Reworking a minibinder, one candidate at a time

The target is the mannosyl-glycoprotein endo-beta-N-acetylglucosamidase-like domain-containing protein from a Verrucomicrobiales bacterium.

Target sequence: MHEPDFVYTNSQSFMDAVGHCVDFINFTTPRDKRVPRSIIIAMAGIESGWGTSRFTKEGNNLFGIRTWDPDTPQMKPLDLPNAEFGVKTYPTKCASVQDAINILNTHPAYEKFRIERKRQSELDAWDYNLLAYHISPWSTNEKYSKMIVNTIKSKELP

Starting binder sequence: GFEEKALKFLEELKPFFTEEQLEEMEEAAKNGDPRKLLKLFRKFMTMPGGNSASDTKEGQLGINPEKRRQVLAAQEMSRFLKEKVKEVEEAENQ

Predicted complex (target, then binder):
């Protein structure tokens, strides 16, 4: 199994490309560690401006993941030249999808997300309102969880 | 001193670290070891909150003040530790 190419020309092909990364990653991810596909696609769209952001085009970072380690490959935010952090860069866009999934599975801020995902594992379909609510720490934007749910609805993600 | 200020930063940033990570960093703070504490901070600090990927201002709408304060505190801790490491390095070169 090879990492898929990441090729897109519009928001639909962008979403398809992100989904293919998730499918590739899930091949080697235990079932209980998988993040719902639609959640990852929505987050990537919101964070990257559907693949148009500088960090995505130049650094393959679909999610705006930051680093405080100067030895980690990174770009500087143009509007914050004195920031103590950078925006991580990755060899591929799928690598940034893997990093986002790893953060949701390991970072202390997402413990309630992990608990809710486990609770929902016995349901017939995901309740995205509750899952997205516990991803709120990802962004300083107070509407972030609503943006995820609205994107899933408006883009008709399953 | 160094220990007191370092522990104050760690208390403010506590939600970003596991208990095991905090124990390691608190030990470095108590040992007066800014080099080790900076190395651990850089290794463990990941970015929950304030993660809009755009370098445009559109992602600034509706900023949560507590999350913004936490990002600023992380930057202040980084600057503080870098200053202390520089002081140690300068003392070693005299």
């Amino acid at each position: 199994m090879h990492e898929p190419d990441f090729v897109y020309t519009n928001s639909q092909s962008f979403m398809d490309a992100v989904g293919h990364c998730v499918d590739f990653i899930n091949f080697t991810t235990p079932r209980d560690k998988r993040v719902p596909r639609s959640i990852i696609i929505a987050m990537a769209g919101i964070e990257s401006g559907w693949g148009t952001s500088r960090f995505t085009k130049e650094g393959n970072n679909l999610f705006g993941i930051r680093t405080w380690d100067p030895d980690t490959p990174q770009m500087k935010p143009l509007d914050l030249p004195n920031a103590e952090f950078g925006v991580k860069t990755y060899p591929t866009k799928c690598a940034s999808v893997q990093d986002a999934i790893n953060i949701l599975n390991t970072h202390p801020a997402y413990e309630k997300f992990r608990i809710e995902r486990k609770r929902q594992s016995e349901l017939d379909a995901w309740d995205y309102n509750l899952l997205a609510y516990h991803i709120s720490p990802w962004s300083t934007n107070e509407k972030y969880s609503k943006m995820i749910v609205n994107t899933i609805k408006s883009k008709e993600l399953p | 001193g160094f220990e007191e200020k370092a522990l104050k930063f760690l208390e403010e940033l506590k939600p970003f670290f596991t208990e095991e990570q905090l124990e390691e960093m608190e030990e470095a703070a108590k040992n007066g070891d800014p080099r080790k504490l900076l190395k651990l901070f850089r290794k463990f600090m990941t970015m929950p909150g304030g993660n809009s990927a755009s370098d445009t201002k559109e992602g600034q709408l509706g900023i949560n003040p507590e999350k913004r304060r936490q990002v600023l505190a992380a930057q202040e801790m980084s600057r503080f530790l870098k200053e202390k490491v520089k002081e140690v390095e300068e003392a070693e070169n005299q």

The structures are computed models, and whether a swap strengthens, weakens or preserves binding was also judged by computation, not measured.

If we introduce histidine in place of Arg68 on the binder, should we expect it to bind better?

Result: No, no meaningful change is predicted, and the starting design remains the best design so far. Arg68 sits on the binder's last helix, at the rim of the interface, where it only grazes the target's Thr140. His68 does the same. With so little contact to lose, a neutral prediction is unsurprising.

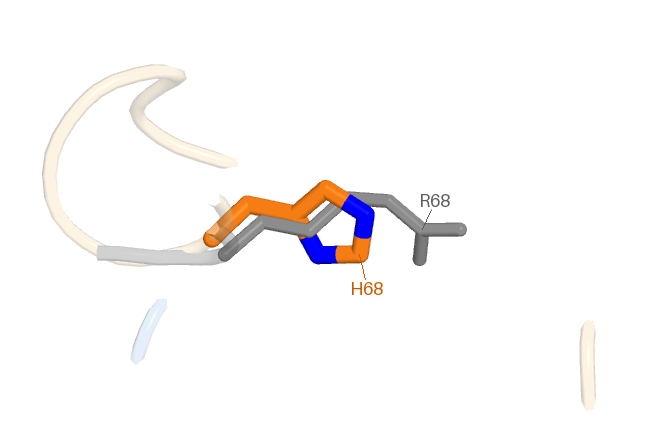
Close-up of histidine in place of Arg68, with the old side chain gray, the new one orange and any target residues blue; none is near enough to be drawn. Each close-up shows one of several predicted models, with close polar atoms joined by dashes; the text counts only contacts that most of the models share.

Good or bad for binding: tyrosine in place of the binder's Lys82?

Result: Bad, by prediction, so Lys82 stays. This residue lies near the end of the last helix, where its positive charge forms a salt bridge with the target's Glu84. Tyr82 makes no lasting contact with the target. The likely reason is charge: tyrosine is neutral and cannot replace that salt bridge.

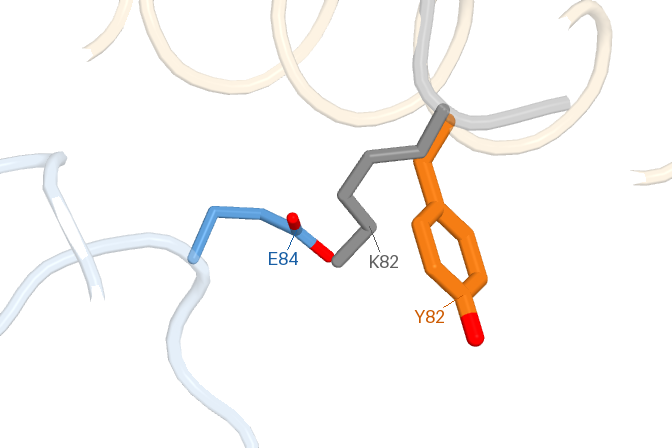
Close-up of tyrosine in place of Lys82, with the target's Glu84.

I'm deciding whether to order a candidate with three swaps: tyrosine in place of Phe41, asparagine in place of Asp55 and tyrosine in place of Arg79. Does it bind the target better or worse than the best design so far?

Result: Worse, according to the prediction, and none of the three is kept. Phe41, on the third helix, rests on the target's Trp68, while Tyr41 only grazes it. Asp55, in a loop, loses its contact with the target's Phe55 when it becomes asparagine. On the last helix, Tyr79 still bonds to the backbone of the target's Asn82 and touches Glu84, but the salt bridge to Glu84 is gone. Losing that charge pair may contribute, though the trio can't be untangled.

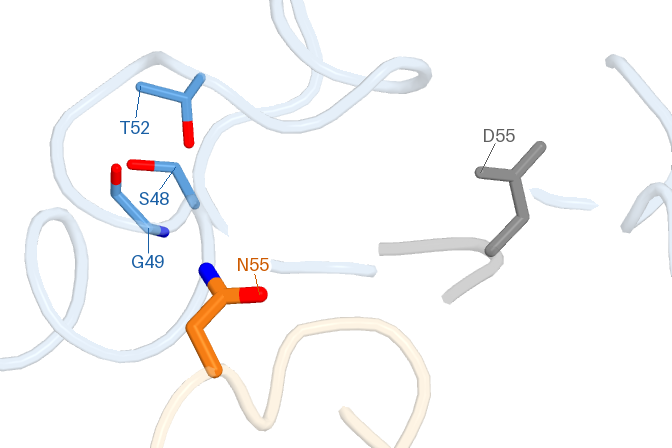
Close-up of asparagine in place of Asp55, with the target's Ser48, Gly49 and Thr52.

Can I order valine in place of Arg42, phenylalanine in place of Arg68 and glutamate in place of Lys82 without worrying about losing binding?

Result: No, a large drop is predicted, and all three are set aside. In the best design so far, Arg42 on the third helix lies over the target's Trp68, Asp69 and Pro70, and Lys82 pairs with Glu84. The model finds no trustworthy placement for this candidate, so there are no new contacts to read. One plausible factor is that glutamate sets a negative charge where a positive one had faced Glu84, but the swaps can't be separated.

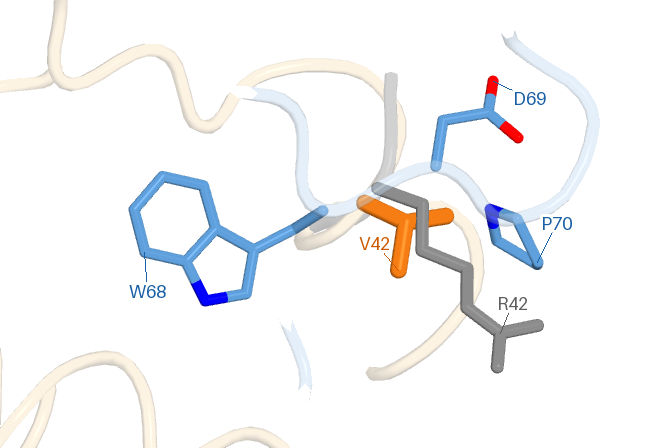
Close-up of valine in place of Arg42, with the target's Trp68, Asp69 and Pro70.

In terms of binding, is leucine in place of Gly49 an improvement or a regression over the best design so far?

Result: An improvement, by prediction, and Leu49 is carried forward. Position 49 is in a binder loop, where glycine only skims the target's Trp138 and Ser139. Leu49 settles against Pro137. Nearby, the side chain of Asp55 now bonds to the backbone of Leu78, and its backbone pairs with that of Asp79. Two backbone bonds, from Gly62 to Glu142 and from Asn64 to Thr140, disappear. The added greasy contact with proline probably helps.

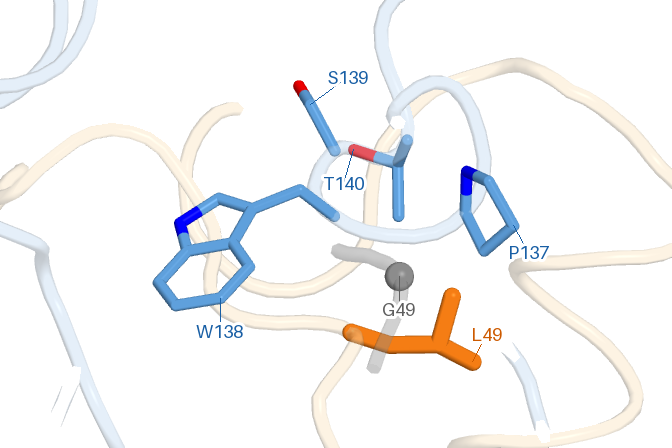
Close-up of leucine in place of Gly49, with the target's Pro137, Trp138, Ser139 and Thr140.

If we introduce asparagine in place of Glu66, should we expect the binder to improve?

Result: No, expect a steep decline; Glu66 is retained. This position begins the binder's last helix and has no steady target contact before or after the swap. The changes appear elsewhere: Asp55 loses its backbone bond to Asp79, Lys57 leaves Leu80, and the backbone of Gln60 no longer bonds to Arg66. Pro48 and Asn51 gain contacts with Ile103 and Glu47. Nothing at position 66 itself explains so large a predicted loss.

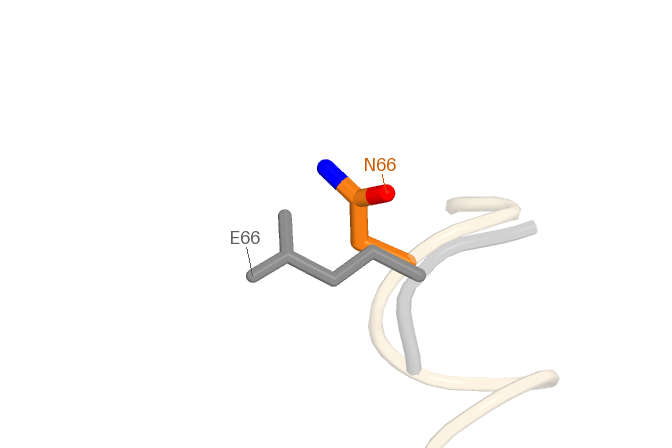
Close-up of asparagine in place of Glu66; no target residue is near enough to be drawn.

Good or bad for binding: lysine in place of Arg42 together with leucine in place of Gln75?

Result: Bad, and by a wide margin in the prediction. Both original residues stay. Arg42 covers Trp68, Asp69 and Pro70 on the target. Gln75, midway along the last helix, touches Glu84 and Phe85, and its side chain bonds to the backbone of Glu84. Once more the model gives no reliable placement. Leucine can't make a side-chain hydrogen bond, which may matter, but lysine's share of the loss is unknown.

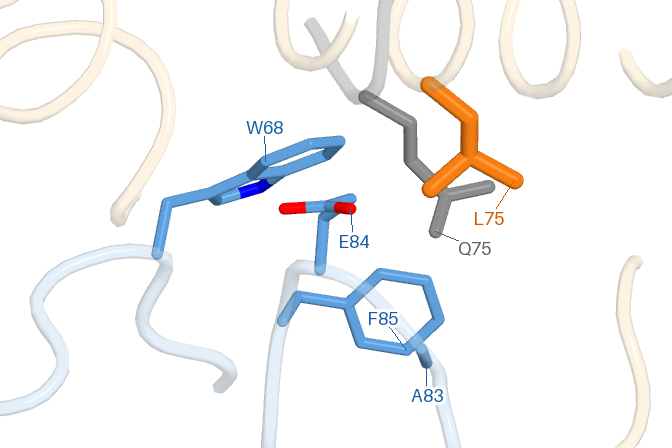
Close-up of leucine in place of Gln75, with the target's Trp68, Ala83, Glu84 and Phe85.

I'm deciding whether to order asparagine in place of Phe16, isoleucine in place of Val71 and aspartate in place of Gln75. Does this candidate bind better or worse than the best design so far?

Result: Better, the model predicts, and all three swaps are carried forward. On the first helix, Phe16 lay against the target's His107, which Asn16 merely skims. On the last helix, Ile71 now sits firmly against Phe85, where valine only grazed it. Asp75 bonds to Trp68 and to the backbones of Glu84 and Phe85, a richer set than glutamine had. Those polar bonds may help, but the three swaps arrived together and share the credit.

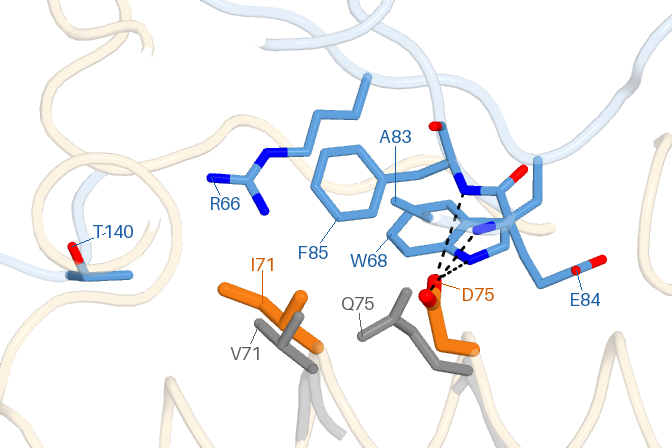
Close-up of aspartate in place of Gln75 and isoleucine in place of Val71, with the target's Arg66, Trp68, Ala83, Glu84, Phe85 and Thr140.

Can I order asparagine in place of Gln60, tyrosine in place of Arg79 and tyrosine in place of Lys82 without worrying about losing binding?

Result: No, binding is predicted to fall sharply, and none is adopted. Gln60, on the fourth helix, bonds to the target's Arg66 and lies against Pro77 and Leu80; the shorter Asn60 keeps only glancing contacts. Tyr79 still touches Glu84 but gives up its salt bridge and its bond to the backbone of Asn82. Tyr82 has no steady contact. Removing two positive charges that face Glu84 is a likely contributor, alongside the change at position 60.

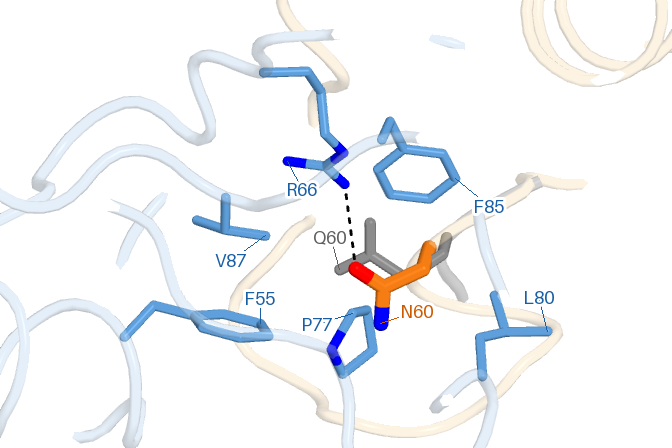
Close-up of asparagine in place of Gln60, with the target's Phe55, Arg66, Pro77, Leu80, Phe85 and Val87.

In terms of binding, is proline in place of Ile71 with glutamate in place of Asp75 an improvement or a regression over the best design so far?

Result: A regression, by prediction, so Ile71 and Asp75 remain. Pro71 loses the contact with the target's Phe85 and only grazes Arg66. Glu75 keeps aspartate's bonds to Trp68 and to the backbones of Glu84 and Phe85, and even touches Ala83. Since proline tends to disrupt helices, it is the more likely culprit, though the pair was not tested separately.

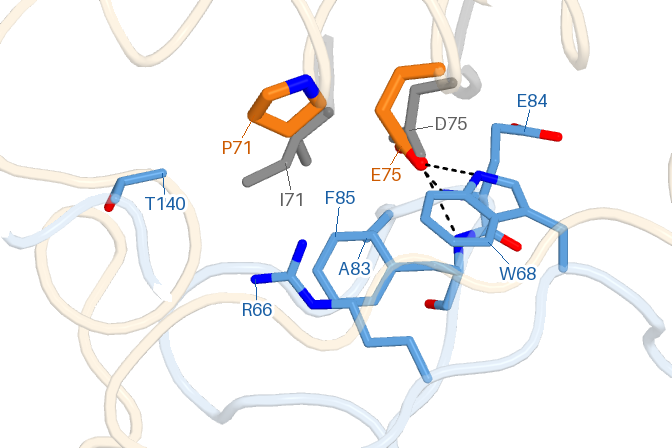
Close-up of glutamate in place of Asp75 and proline in place of Ile71, with the target's Arg66, Trp68, Ala83, Glu84, Phe85 and Thr140.

If we introduce valine in place of Thr46, should we expect the binder to improve?

Result: No, the prediction shows no meaningful change, and Thr46 stays for now. In its loop, Thr46 uses its side chain to bond to the backbone of the target's Arg66. Val46 cannot, but it rests against Ile103 instead, and the backbone bond from position 46 to His107 survives. A polar contact seems to have been traded for a greasy one of similar worth.

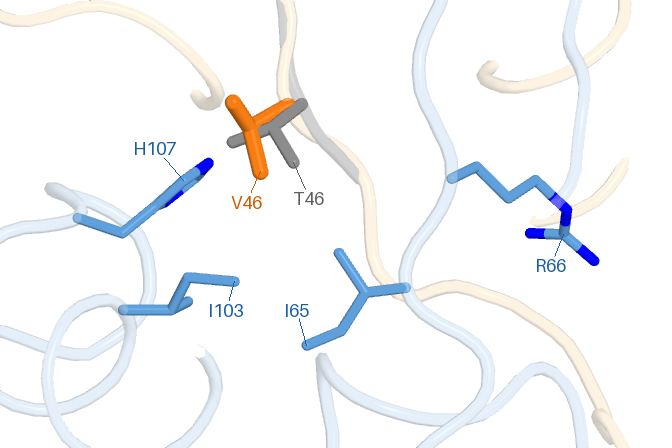
Close-up of valine in place of Thr46, with the target's Ile65, Arg66, Ile103 and His107.

Good or bad for binding: glycine in place of Arg42, isoleucine in place of Leu49 and glycine in place of Asp55?

Result: Bad, with a large predicted loss; the best design so far is unchanged. Gly42 only skims the target where Arg42 had lain against Asp69 and Pro70. Ile49 gains contacts, including backbone bonds to Gly64 and Arg66. Gly55, however, loses everything Asp55 provided: a salt bridge with Arg54, contacts with Phe55 and Leu78, and bonds to the backbones of Leu78 and Asp79. Two side chains vanish at once, which plausibly outweighs the gains at position 49.

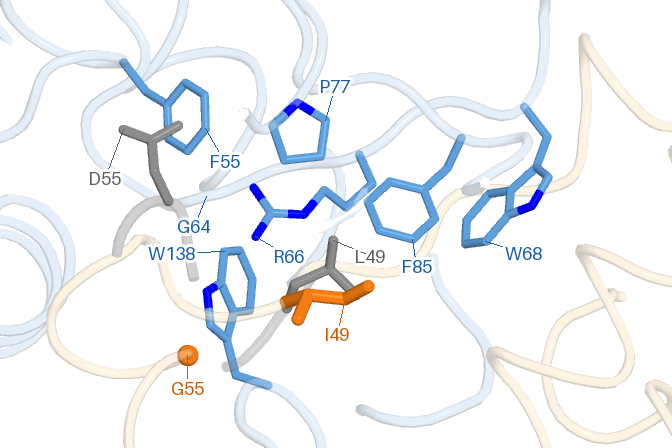
Close-up of isoleucine in place of Leu49 and glycine in place of Asp55, with target residues including Phe55, Gly64, Arg66 and Trp138.

I'm deciding whether to order isoleucine in place of Met47, alanine in place of Leu49 and arginine in place of Lys67. Does it bind better or worse than the best design so far?

Result: Neither; it is predicted to be about the same, and the swaps are not carried forward. Ile47 stays against the target's Trp68. Ala49 forms backbone bonds to Arg66 and Trp138. Arg67, on the last helix, keeps lysine's positive charge and its contact with Thr140, but bonds to the backbone of Pro137 instead of Ser136 and Ser139. The contacts grow overall without a predicted gain, and nothing in them explains why.

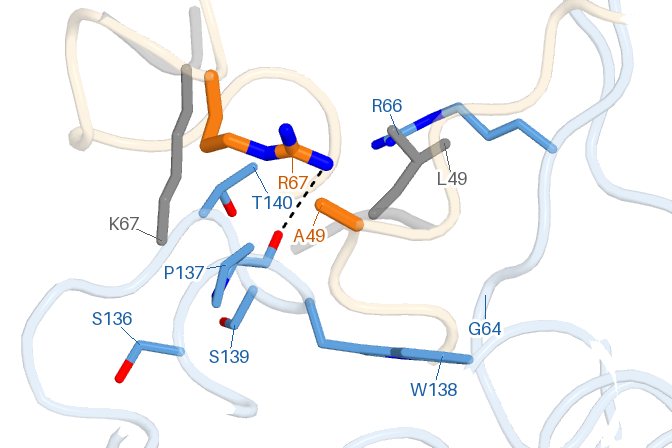
Close-up of alanine in place of Leu49 and arginine in place of Lys67, with the target's Gly64, Arg66, Ser136, Pro137, Trp138, Ser139 and Thr140.

Can I order methionine in place of Arg42 without worrying about losing binding?

Result: No, binding is predicted to drop, and Arg42 stays. This time the position is tested alone. Met42 still lies against the target's Asp69 and Pro70, just as arginine did, so the listed contacts don't account for the loss. The missing positive charge beside Asp69 is a reasonable suspect.

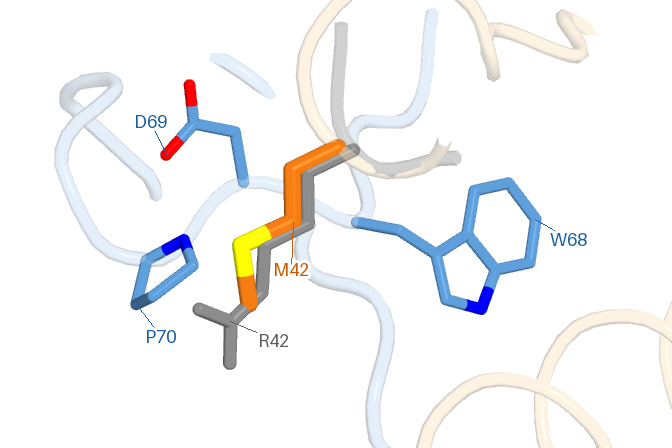
Close-up of methionine in place of Arg42, with the target's Trp68, Asp69 and Pro70.

In terms of binding, is proline in place of Leu61 an improvement or a regression over the best design so far?

Result: A regression, and a large one by prediction; Leu61 is kept. Leu61 sits on the fourth helix and only grazes the target's Leu80 and Thr140, and Pro61 has no steady contact. The wider losses are at Asp55, which no longer bonds to the backbones of Leu78 and Asp79, and at Lys57, which leaves Leu80. Proline probably disturbs the helix and, with it, its neighbors.

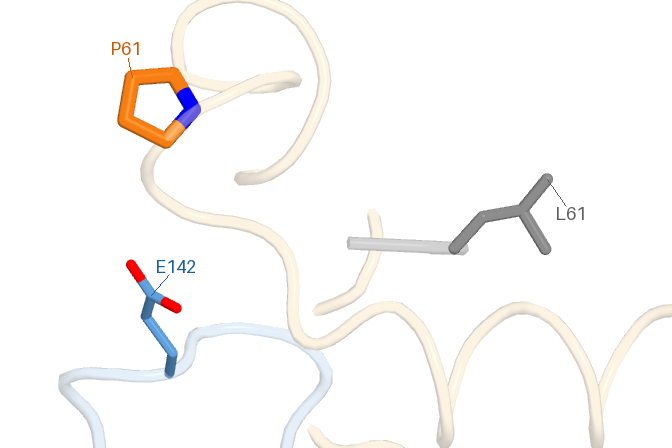
Close-up of proline in place of Leu61, with the target's Glu142.

If we introduce phenylalanine in place of Ser54, asparagine in place of Thr56 and phenylalanine in place of Gln60, should we expect the binder to improve?

Result: No, expect a marked decline, and all three are dropped. Ser54 and Thr56, in the loop before the fourth helix, made only slight contacts, and their replacements make none that last. Phe60 still touches the target's Leu80 but loses Pro77 and both bonds to Arg66. Phenylalanine's side chain cannot hydrogen-bond as glutamine's does, which may be part of the cause.

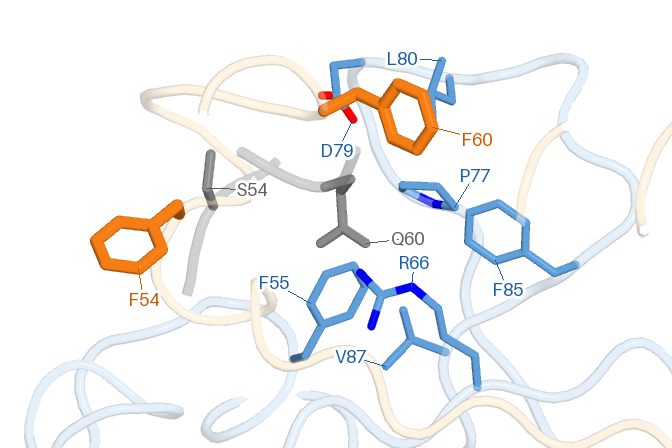
Close-up of phenylalanine in place of Gln60 and of Ser54, with target residues including Phe55, Arg66, Pro77, Asp79 and Leu80.

Good or bad for binding: valine in place of Thr46 together with glycine in place of Leu49?

Result: Good, by prediction, and both swaps are carried forward. Val46 again rests on the target's Ile103 and keeps its backbone bond to His107. Gly49 makes backbone bonds to Gly64 and Arg66, where leucine had only loose contacts, and Pro48 gains a backbone bond to Arg66. Lys67 loses its bonds to Ser136 and Ser139. Valine alone was predicted neutral, so glycine seems to matter here, perhaps because its small size suits a close approach.

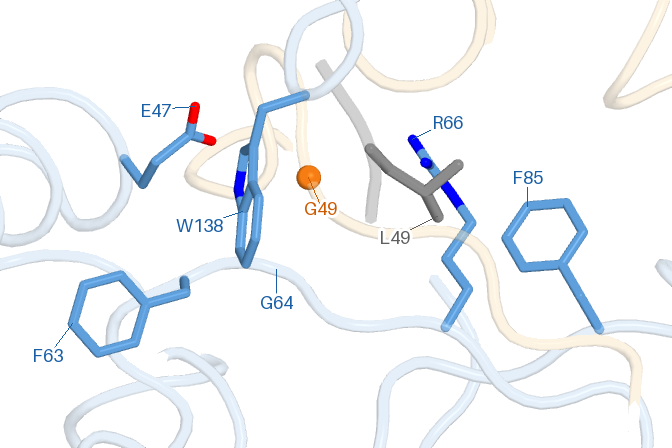
Close-up of glycine in place of Leu49, with the target's Glu47, Phe63, Gly64, Arg66, Phe85 and Trp138.

This last candidate is the best overall, predicted to bind far better than the starting design. It differs from the start by Asn16, Val46, Ile71 and Asp75; position 49 is back to its original glycine.

Final binder sequence: GFEEKALKFLEELKPNFTEEQLEEMEEAAKNGDPRKLLKLFRKFMVMPGGNSASDTKEGQLGINPEKRRQILAADEMSRFLKEKVKEVEEAENQ

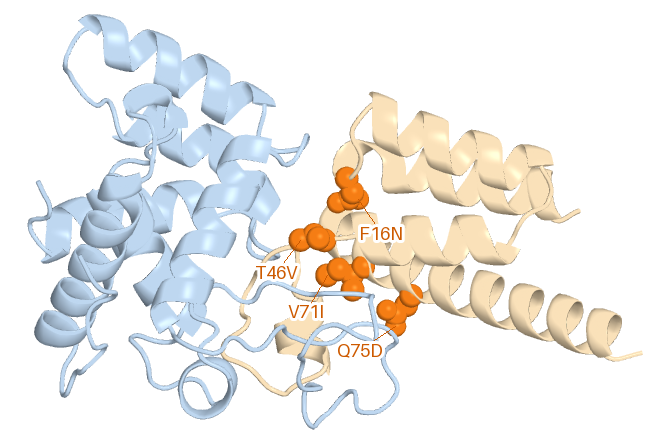
The whole final complex, with the target pale blue, the binder pale orange and the side chains that differ from the start shown as orange spheres.

What does this target want from a binder? The predictions favor positive charge facing the target's Glu84, from Arg79 and Lys82. Tyrosine at 82 lost on its own, and every other candidate that changed either residue lost too. They also favor arginine at 42, beside Asp69 and Pro70: methionine alone was worse, while valine, lysine and glycine failed only in company. Position 75 suits a polar side chain that can bond near Trp68, Glu84 and Phe85, with aspartate in the best design, and position 71 suits a greasy, helix-friendly one against Phe85.

In the loops, keep Asp55 for its bonds around Leu78 and Asp79, and Gln60 on the following helix for Arg66, although both were changed only alongside other swaps. Position 49 depends on its surroundings: leucine beat glycine early on, and glycine beat leucine once valine sat at 46. Avoid proline in the helices, and don't assume that a residue without target contacts is free to change, as Glu66 shows. Position 68, at the rim, looks more forgiving, at least toward histidine.